User: What is the target, and where does the binder sit on it? These are the sequences.

Target: MERVNEQSTAYVTATFRDKTGTAATPTAISYRIDDVATGQEIRDDTAITPAASTVEITLTPADNAMVSATRPIEVHALTVTATYGDADAVRGVYLFEVANLMAVA

Starting design: DNNYLIEFKGRSDSGIRYTFTQQDGILLIELTSEDPDFRSRRIEIPLDEDITHLEILRLMLREVEEFEREFERFLRRRR

Co-folded model of the target and the binder:
Amino acid sequence: MERVNEQSTAYVTATFRDKTGTAATPTAISYRIDDVATGQEIRDDTAITPAASTVEITLTPADNAMVSATRPIEVHALTVTATYGDADAVRGVYLFEVANLMAVA
Amino acid sequence: DNNYLIEFKGRSDSGIRYTFTQQDGILLIELTSEDPDFRSRRIEIPLDEDITHLEILRLMLREVEEFEREFERFLRRRR
Repeated sequence: MERVNEQSTAYVTATFRDKTGTAATPTAISYRIDDVATGQEIRDDTAITPAASTVEITLTPADNAMVSATRPIEVHALTVTATYGDADAVRGVYLFEVANLMAVA
Repeated sequence: DNNYLIEFKGRSDSGIRYTFTQQDGILLIELTSEDPDFRSRRIEIPLDEDITHLEILRLMLREVEEFEREFERFLRRRR
């Protein structure tokens, strides 16, 4: 699991493929960020435009803000939703740790 | 029966790759390591209609943490 420092910038690449492993381009892509321990929303659904078979998602300092003032590590979830034509949405999740700089010393 | 997959790549790599895809009420979990001698896992979980997104995230986290602990034990034994 990747670890990022609180309130830093991080980058995550999402690649979309069909079941044969061939690159696929969604018609729409969105993402959200939530704290796994509490369920607190950190970022509501945000569209990625233009859609592509590979996208780089920037996790801003605000996206990497910790929910707890005292926990040394939090696990946040990046949830990406992709649609393909009239098909149902497919979702993928990227889990990462956010470290409290005061507690990581 | 998922027709599409989403793969993620971050900056740092724990030596573990995982894919969580949800489509048509099925959660597919694939866990692999960079070490070819450590077994991969593939898990398909049918989801109840009333399962929450938070419950799914906690399930995913549990699977990753268990796999990471097993991989750490594997690496220690190779020393």

Model: The target is a Big-1 domain-containing protein from Caldilineaceae. Its site is mostly β-strand. The 79-residue minibinder pairs its first strand with the target's T13 to K19 stretch and its second with the target's R91 to V93, while its first helix covers a largely nonpolar patch around target V36, V75 and A77. Every structure and change in binding described here is computed rather than measured.

User: What do E7R and F8I do in the first trial?

Model: Predicted binding is about the same, so the starting design stays. In the binder's first strand, R7 keeps the backbone hydrogen bond to target T15 but loses glutamate's salt bridge to target R17. The smaller I8 still touches target V80 and G92 to Y94, though it no longer reaches V12 or A14.

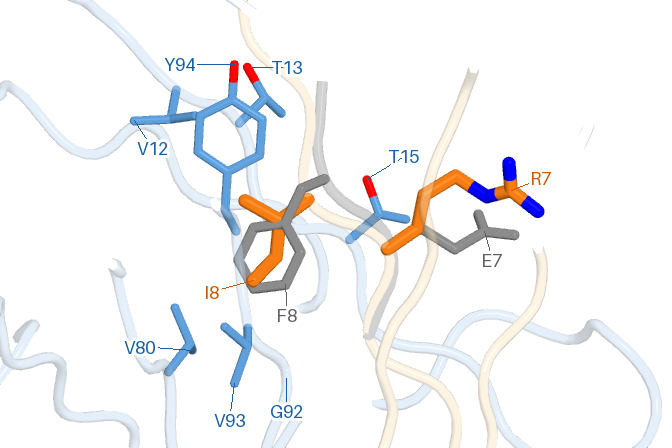
Binder mutations E7R and F8I near target T15, V80 and Y94, with old side chains gray, new ones orange and target residues blue. These views use one predicted model apiece and draw its polar contacts as dashes; the text follows the consensus of the predictions, so the two can differ.

User: What about F8M with F20I?

Model: The pair scores level with the start and is dropped. Binder M8 retains phenylalanine's target neighbors except V12. On the second strand, binder I20 preserves both the backbone pairing with target V93 and the nonpolar contact with V93 and L95.

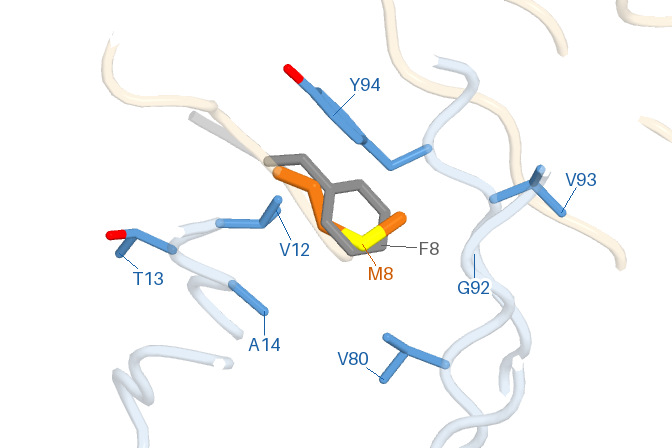
Binder F8M among target V12, A14, V80 and Y94.

User: How do F8T and Q23F fare?

Model: Predicted affinity is lower than for the start. Of the target pocket that held phenylalanine, binder T8 touches only Y94, and binder F23 loses glutamine's contact with target V90. Reduced packing is a plausible cause, but either mutation could be responsible.

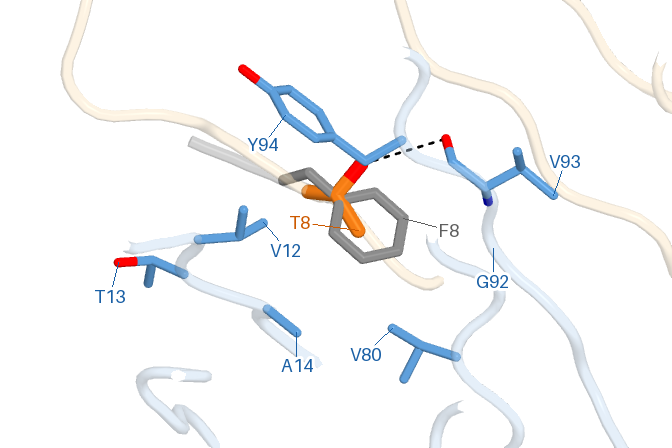
Binder F8T with target V12, V80 and Y94.

User: And F8M alone?

Model: The calculation has no real preference, so F8 remains. Binder M8 meets the same target residues as the ring did, including V12, A14, V80 and Y94. This suggests that a flexible nonpolar chain can stand in for an aromatic one here.

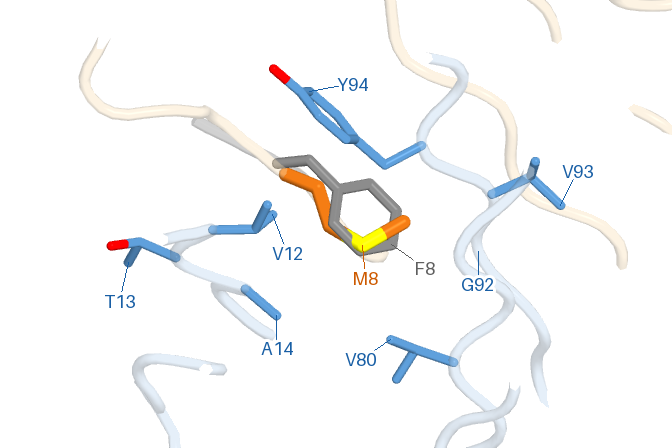
Binder F8M beside target A14, G92, V93 and Y94.

User: What happens with L5D and D24S?

Model: Predicted affinity is essentially unchanged, and neither is kept. Binder position 5 bonds to target R17 through its backbone, which aspartate supplies just as leucine does. Binder loop residue 24 has no lasting contact with the target in either form.

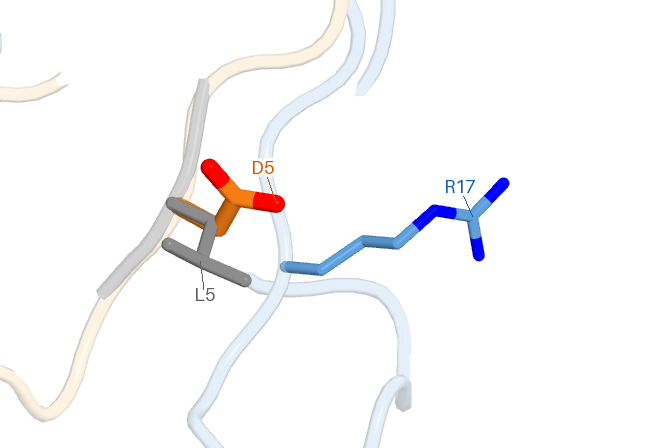
Binder L5D next to target R17.

User: What comes of Y18F with T19L?

Model: This design scores above the start and becomes the best design so far. On the binder's second strand, Y18 lay against target L95 and hydrogen-bonded to its backbone, whereas F18, lacking the hydroxyl, rests on target M1. Binder residue 19 makes no consistent target contact before or after. The contacts do not readily explain the gain, and neither mutation can be credited alone.

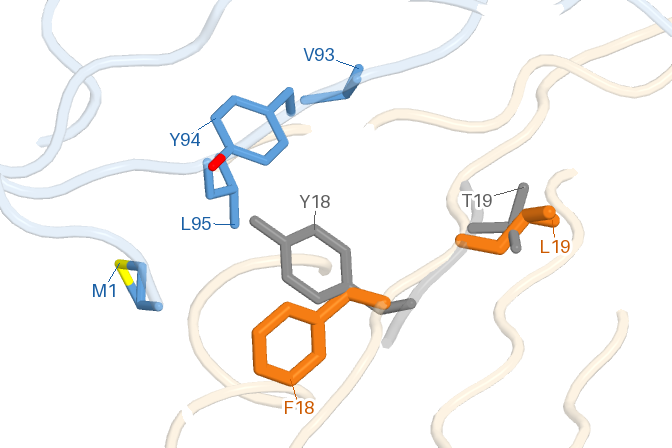
Binder Y18F and T19L near target M1, Y94 and L95.

User: On that background, what does Q22W do?

Model: It leaves predicted binding about where it was and is set aside. Binder W22 maintains the backbone pairing with target R91 and lays its ring against R91 and V93. Added contact does not automatically improve a prediction.

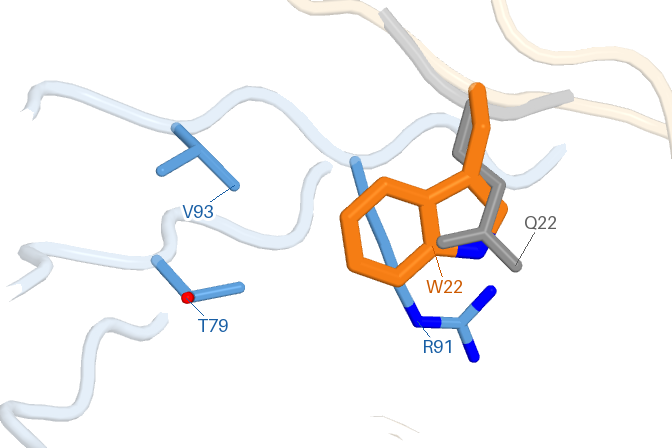
Binder Q22W with target T79, R91 and V93.

User: How about L5W and H53A?

Model: The result is expected to be a far weaker binder than the best design so far. Binder W5 gains contact with target R17 to K19 and G21, but in the helix, binder A53 gives up histidine's hydrogen bond and packing with target T79. Binder F20 and Q23 also come away from target L95 and V90, respectively. Removing the histidine may be costly, or the bulky tryptophan may shift the strands; this trial cannot separate the two.

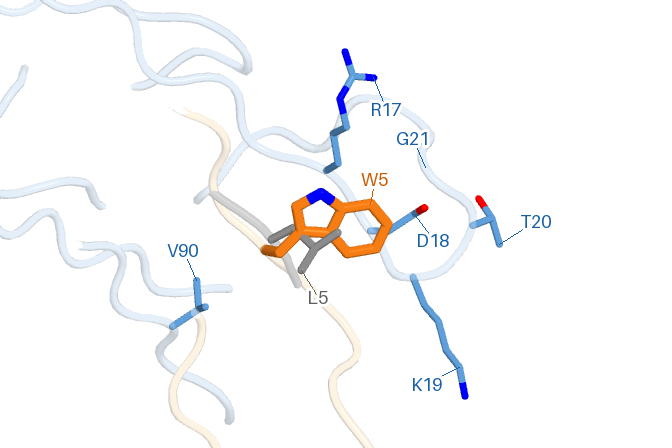
Binder L5W alongside target R17, D18, K19 and G21.

User: What is the outcome of F8E with L57W?

Model: It scores about even with the best design so far, which stays. Despite its charge, binder E8 lies against target V12, V80 and Y94, and it hydrogen-bonds to the backbone of V93, perhaps offsetting the cost of nonpolar surroundings. Binder W57 keeps target V36 and A77 while trading V93 for D34.

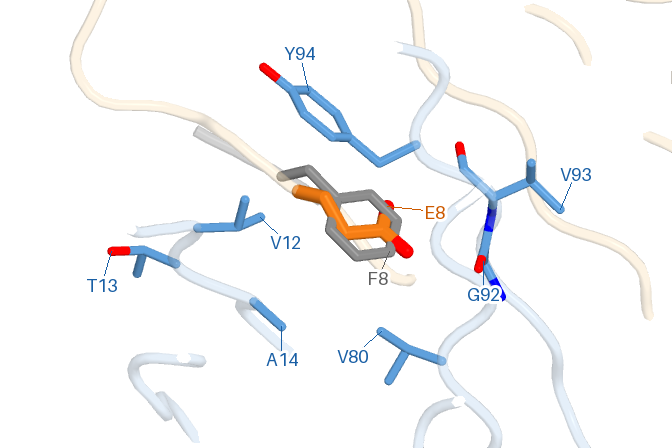
Binder F8E amid target V12, V80, V93 and Y94.

User: What does F20W do?

Model: It is disfavored by the calculation. Binder F20 paired its backbone with target V93 and set its ring against V93 and L95. W20 instead contacts target R91 to V93, losing both that pairing and L95. Since isoleucine preserved those contacts, tryptophan is probably too bulky to keep the strands aligned.

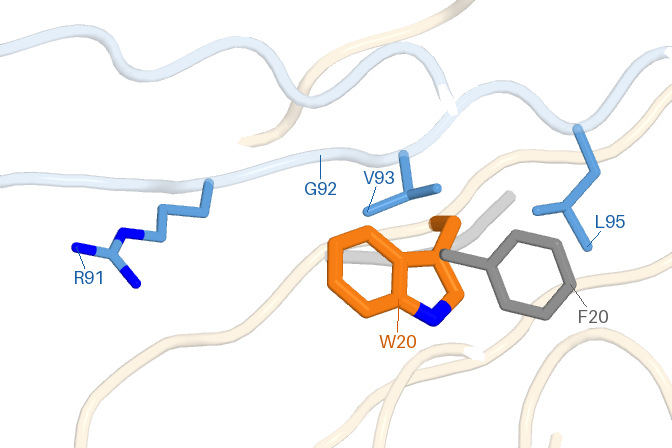
Binder F20W with target R91, G92, V93 and L95.

User: And F18Q?

Model: Predicted affinity is higher, making this the best design so far, with L19 carried along. Binder residue 18 leaves target M1 to lie along Y94 and L95 and hydrogen-bond to the L95 backbone. Glutamine's amide offers a bond that phenylalanine cannot. The original tyrosine also bonded there, so the advantage may lie in combining that bond with a better fit against target Y94.

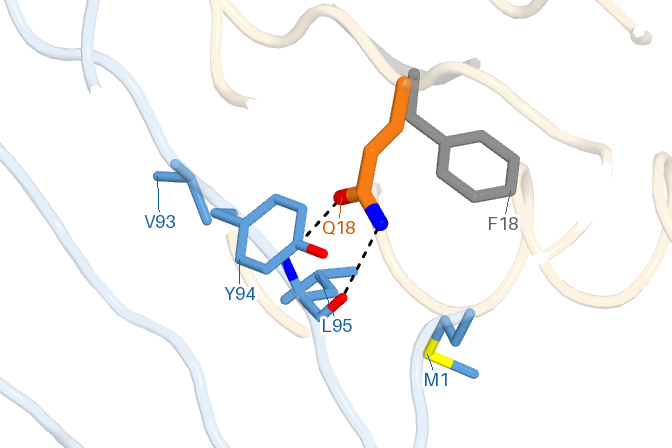
Binder F18Q near target M1, Y94 and L95.

User: With Q18 in place, what about S14T?

Model: There is no appreciable change in predicted binding, and S14 stays. This binder loop residue already touches target M1. Threonine's extra methyl group comes with a further contact to target E2, to no evident benefit.

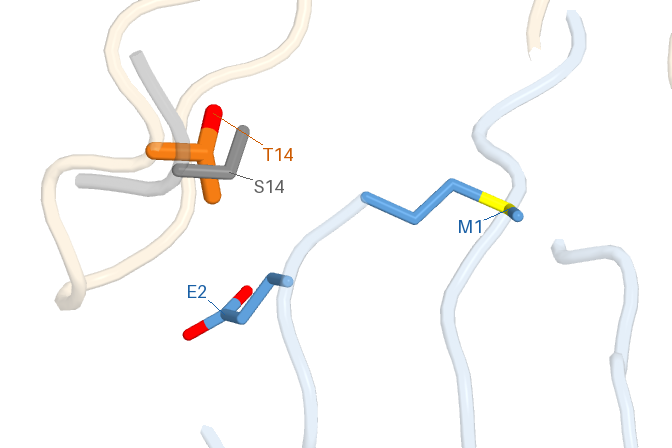
Binder S14T beside target M1 and E2.

User: How does the trial of E7K and L57Q turn out?

Model: It scores below the best design so far. Binder K7 replaces a salt bridge to target R17 with a nearby positive charge. Binder Q57 puts a polar amide against target V36 and A77 and loses V93. Tryptophan lost that contact too without an overall penalty, so charge repulsion or polarity on a nonpolar patch seems a likelier cause, though neither is isolated.

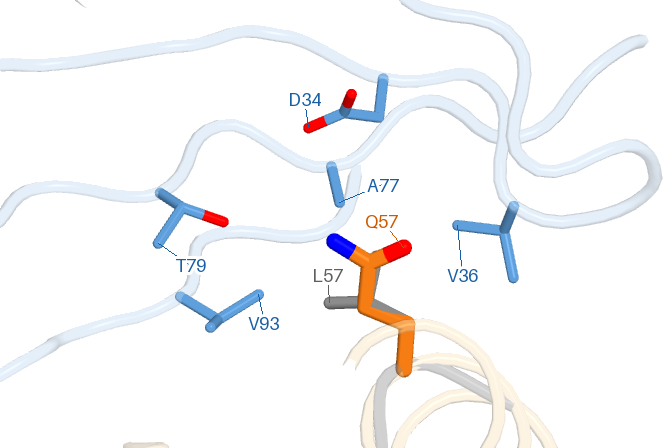
Binder L57Q with target V36, A77, T79 and V93.

User: What about K9R together with L61I?

Model: Predicted binding is weaker, so both are discarded. Binder R9 retains the backbone pairing with target T13. In the helix, binder I61 stays on target V36, V75 and L95 but no longer reaches M1. Isoleucine's β-branching generally suits helices less well than leucine's shape, but the contacts leave the cause unclear.

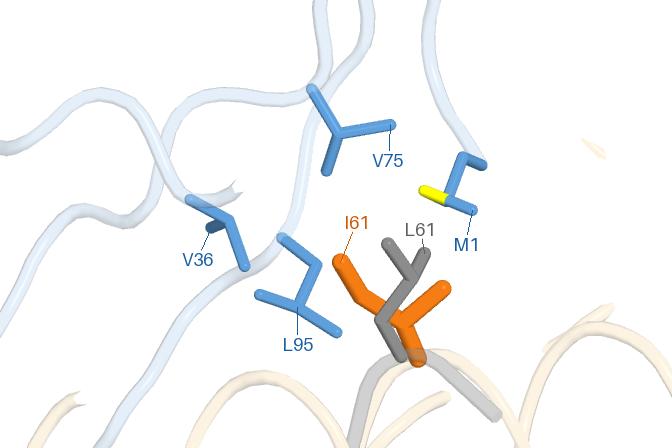
Binder L61I among target M1, V36, V75 and L95.

User: And Q22L with L61M?

Model: The calculation neither favors nor disfavors them, and they are not carried forward. Binder L22 keeps its backbone bond to target R91 and adds side-chain contact there. Binder M61 holds target V36 and V75 while losing M1 and L95, which suggests that losing M1 does not by itself explain the previous trial.

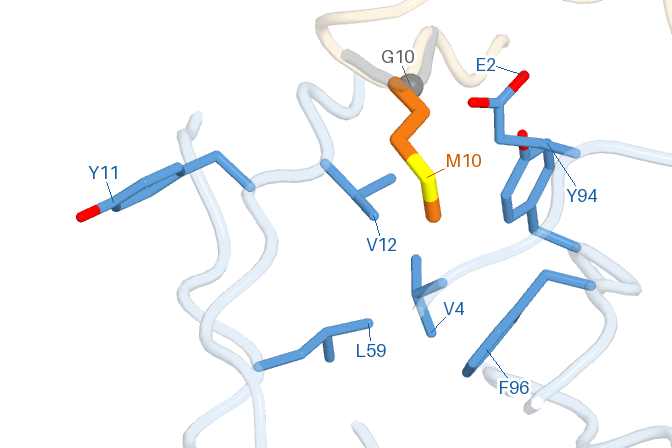
Binder L61M near target M1, V36, V75 and L95.

User: What does G10M do?

Model: Predicted affinity is much lower. Binder G10, at the end of the first strand, only grazed target E2, Y11 and Y94. M10 presses against target E2, V4, V12, Y94 and F96, so lack of contact is not the apparent problem. Binder F8 also lies against target V12 and Y94, and the two large side chains may crowd each other.

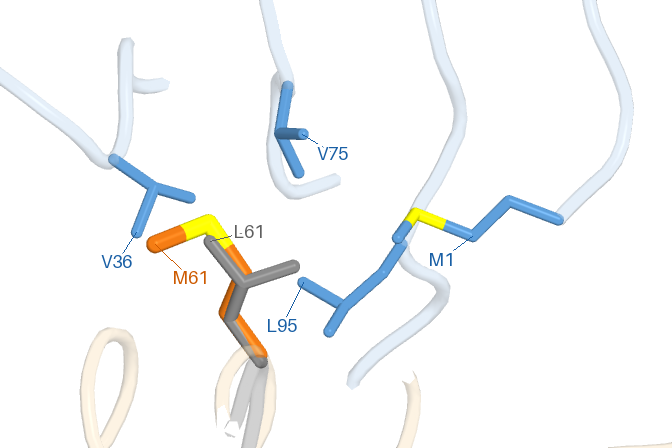
Binder G10M with target E2, V4, V12, Y94 and F96.

User: What happens when F8V and G10M come together?

Model: This design is expected to be a stronger binder than the best design so far, and both mutations are kept. Binder V8 holds target L78, V80 and Y94 while giving up V12, A14, G92 and V93. Binder M10 reaches target E2, V4, A10, Y94 and F96. Nearby, binder R11 gains backbone pairing with target Y11 and a salt bridge to E56, while binder E7 loses its bridge to target R17. Because G10M alone was strongly disfavored, the smaller valine probably makes room for methionine. Valine's effect without M10 is unknown.

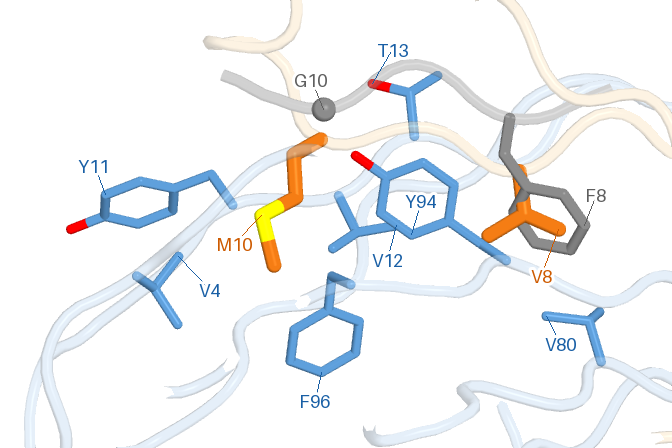
Binder F8V and G10M among target V4, V12, V80, Y94 and F96.

User: Which design is best overall?

Model: The one carrying F8V, G10M, Y18Q and T19L. It scores far above the start, and its interface is predicted with confidence.

Final design: DNNYLIEVKMRSDSGIRQLFTQQDGILLIELTSEDPDFRSRRIEIPLDEDITHLEILRLMLREVEEFEREFERFLRRRR

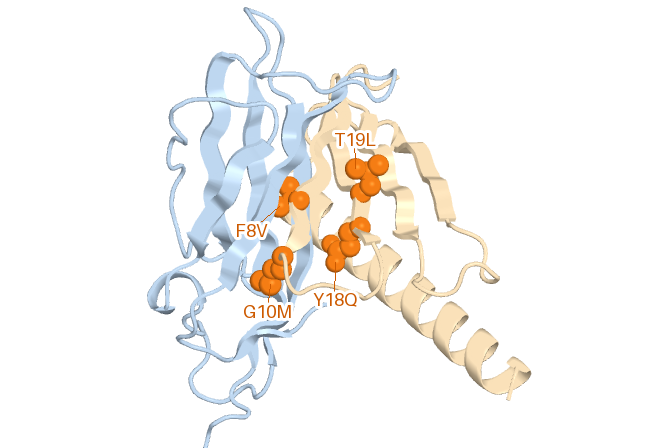
The whole final complex, with the target pale blue, the binder pale orange and side chains that differ from the start as orange spheres.

User: What does this target want from a binder?

Model: The predictions favor backbone pairing along both binder strands: positions 3, 5, 7, 9 and 11 with the target's Y11 to K19 stretch, and positions 20 and 22 with target V93 and R91. Binder Y4 and I6 supply nonpolar packing alongside, though neither was varied. Binder positions 8 and 10 are best chosen together, with a compact valine beside a long methionine. Glutamine is favored at binder position 18, where it can both pack and bond to the target backbone, and position 20 suits a nonpolar side chain such as phenylalanine.

On the binder's helix, the favored design keeps H53 against target T79, and L57 and L61 on the nonpolar patch around target V36, though the evidence comes from paired mutations. Extra contact at binder positions 14 and 22 brings no clear predicted gain.

Within the binder, the predictions argue most directly against M10 beside F8 and against tryptophan at 20. More tentatively, they discourage lysine at 7, a polar side chain at 57 and trimming H53 to alanine.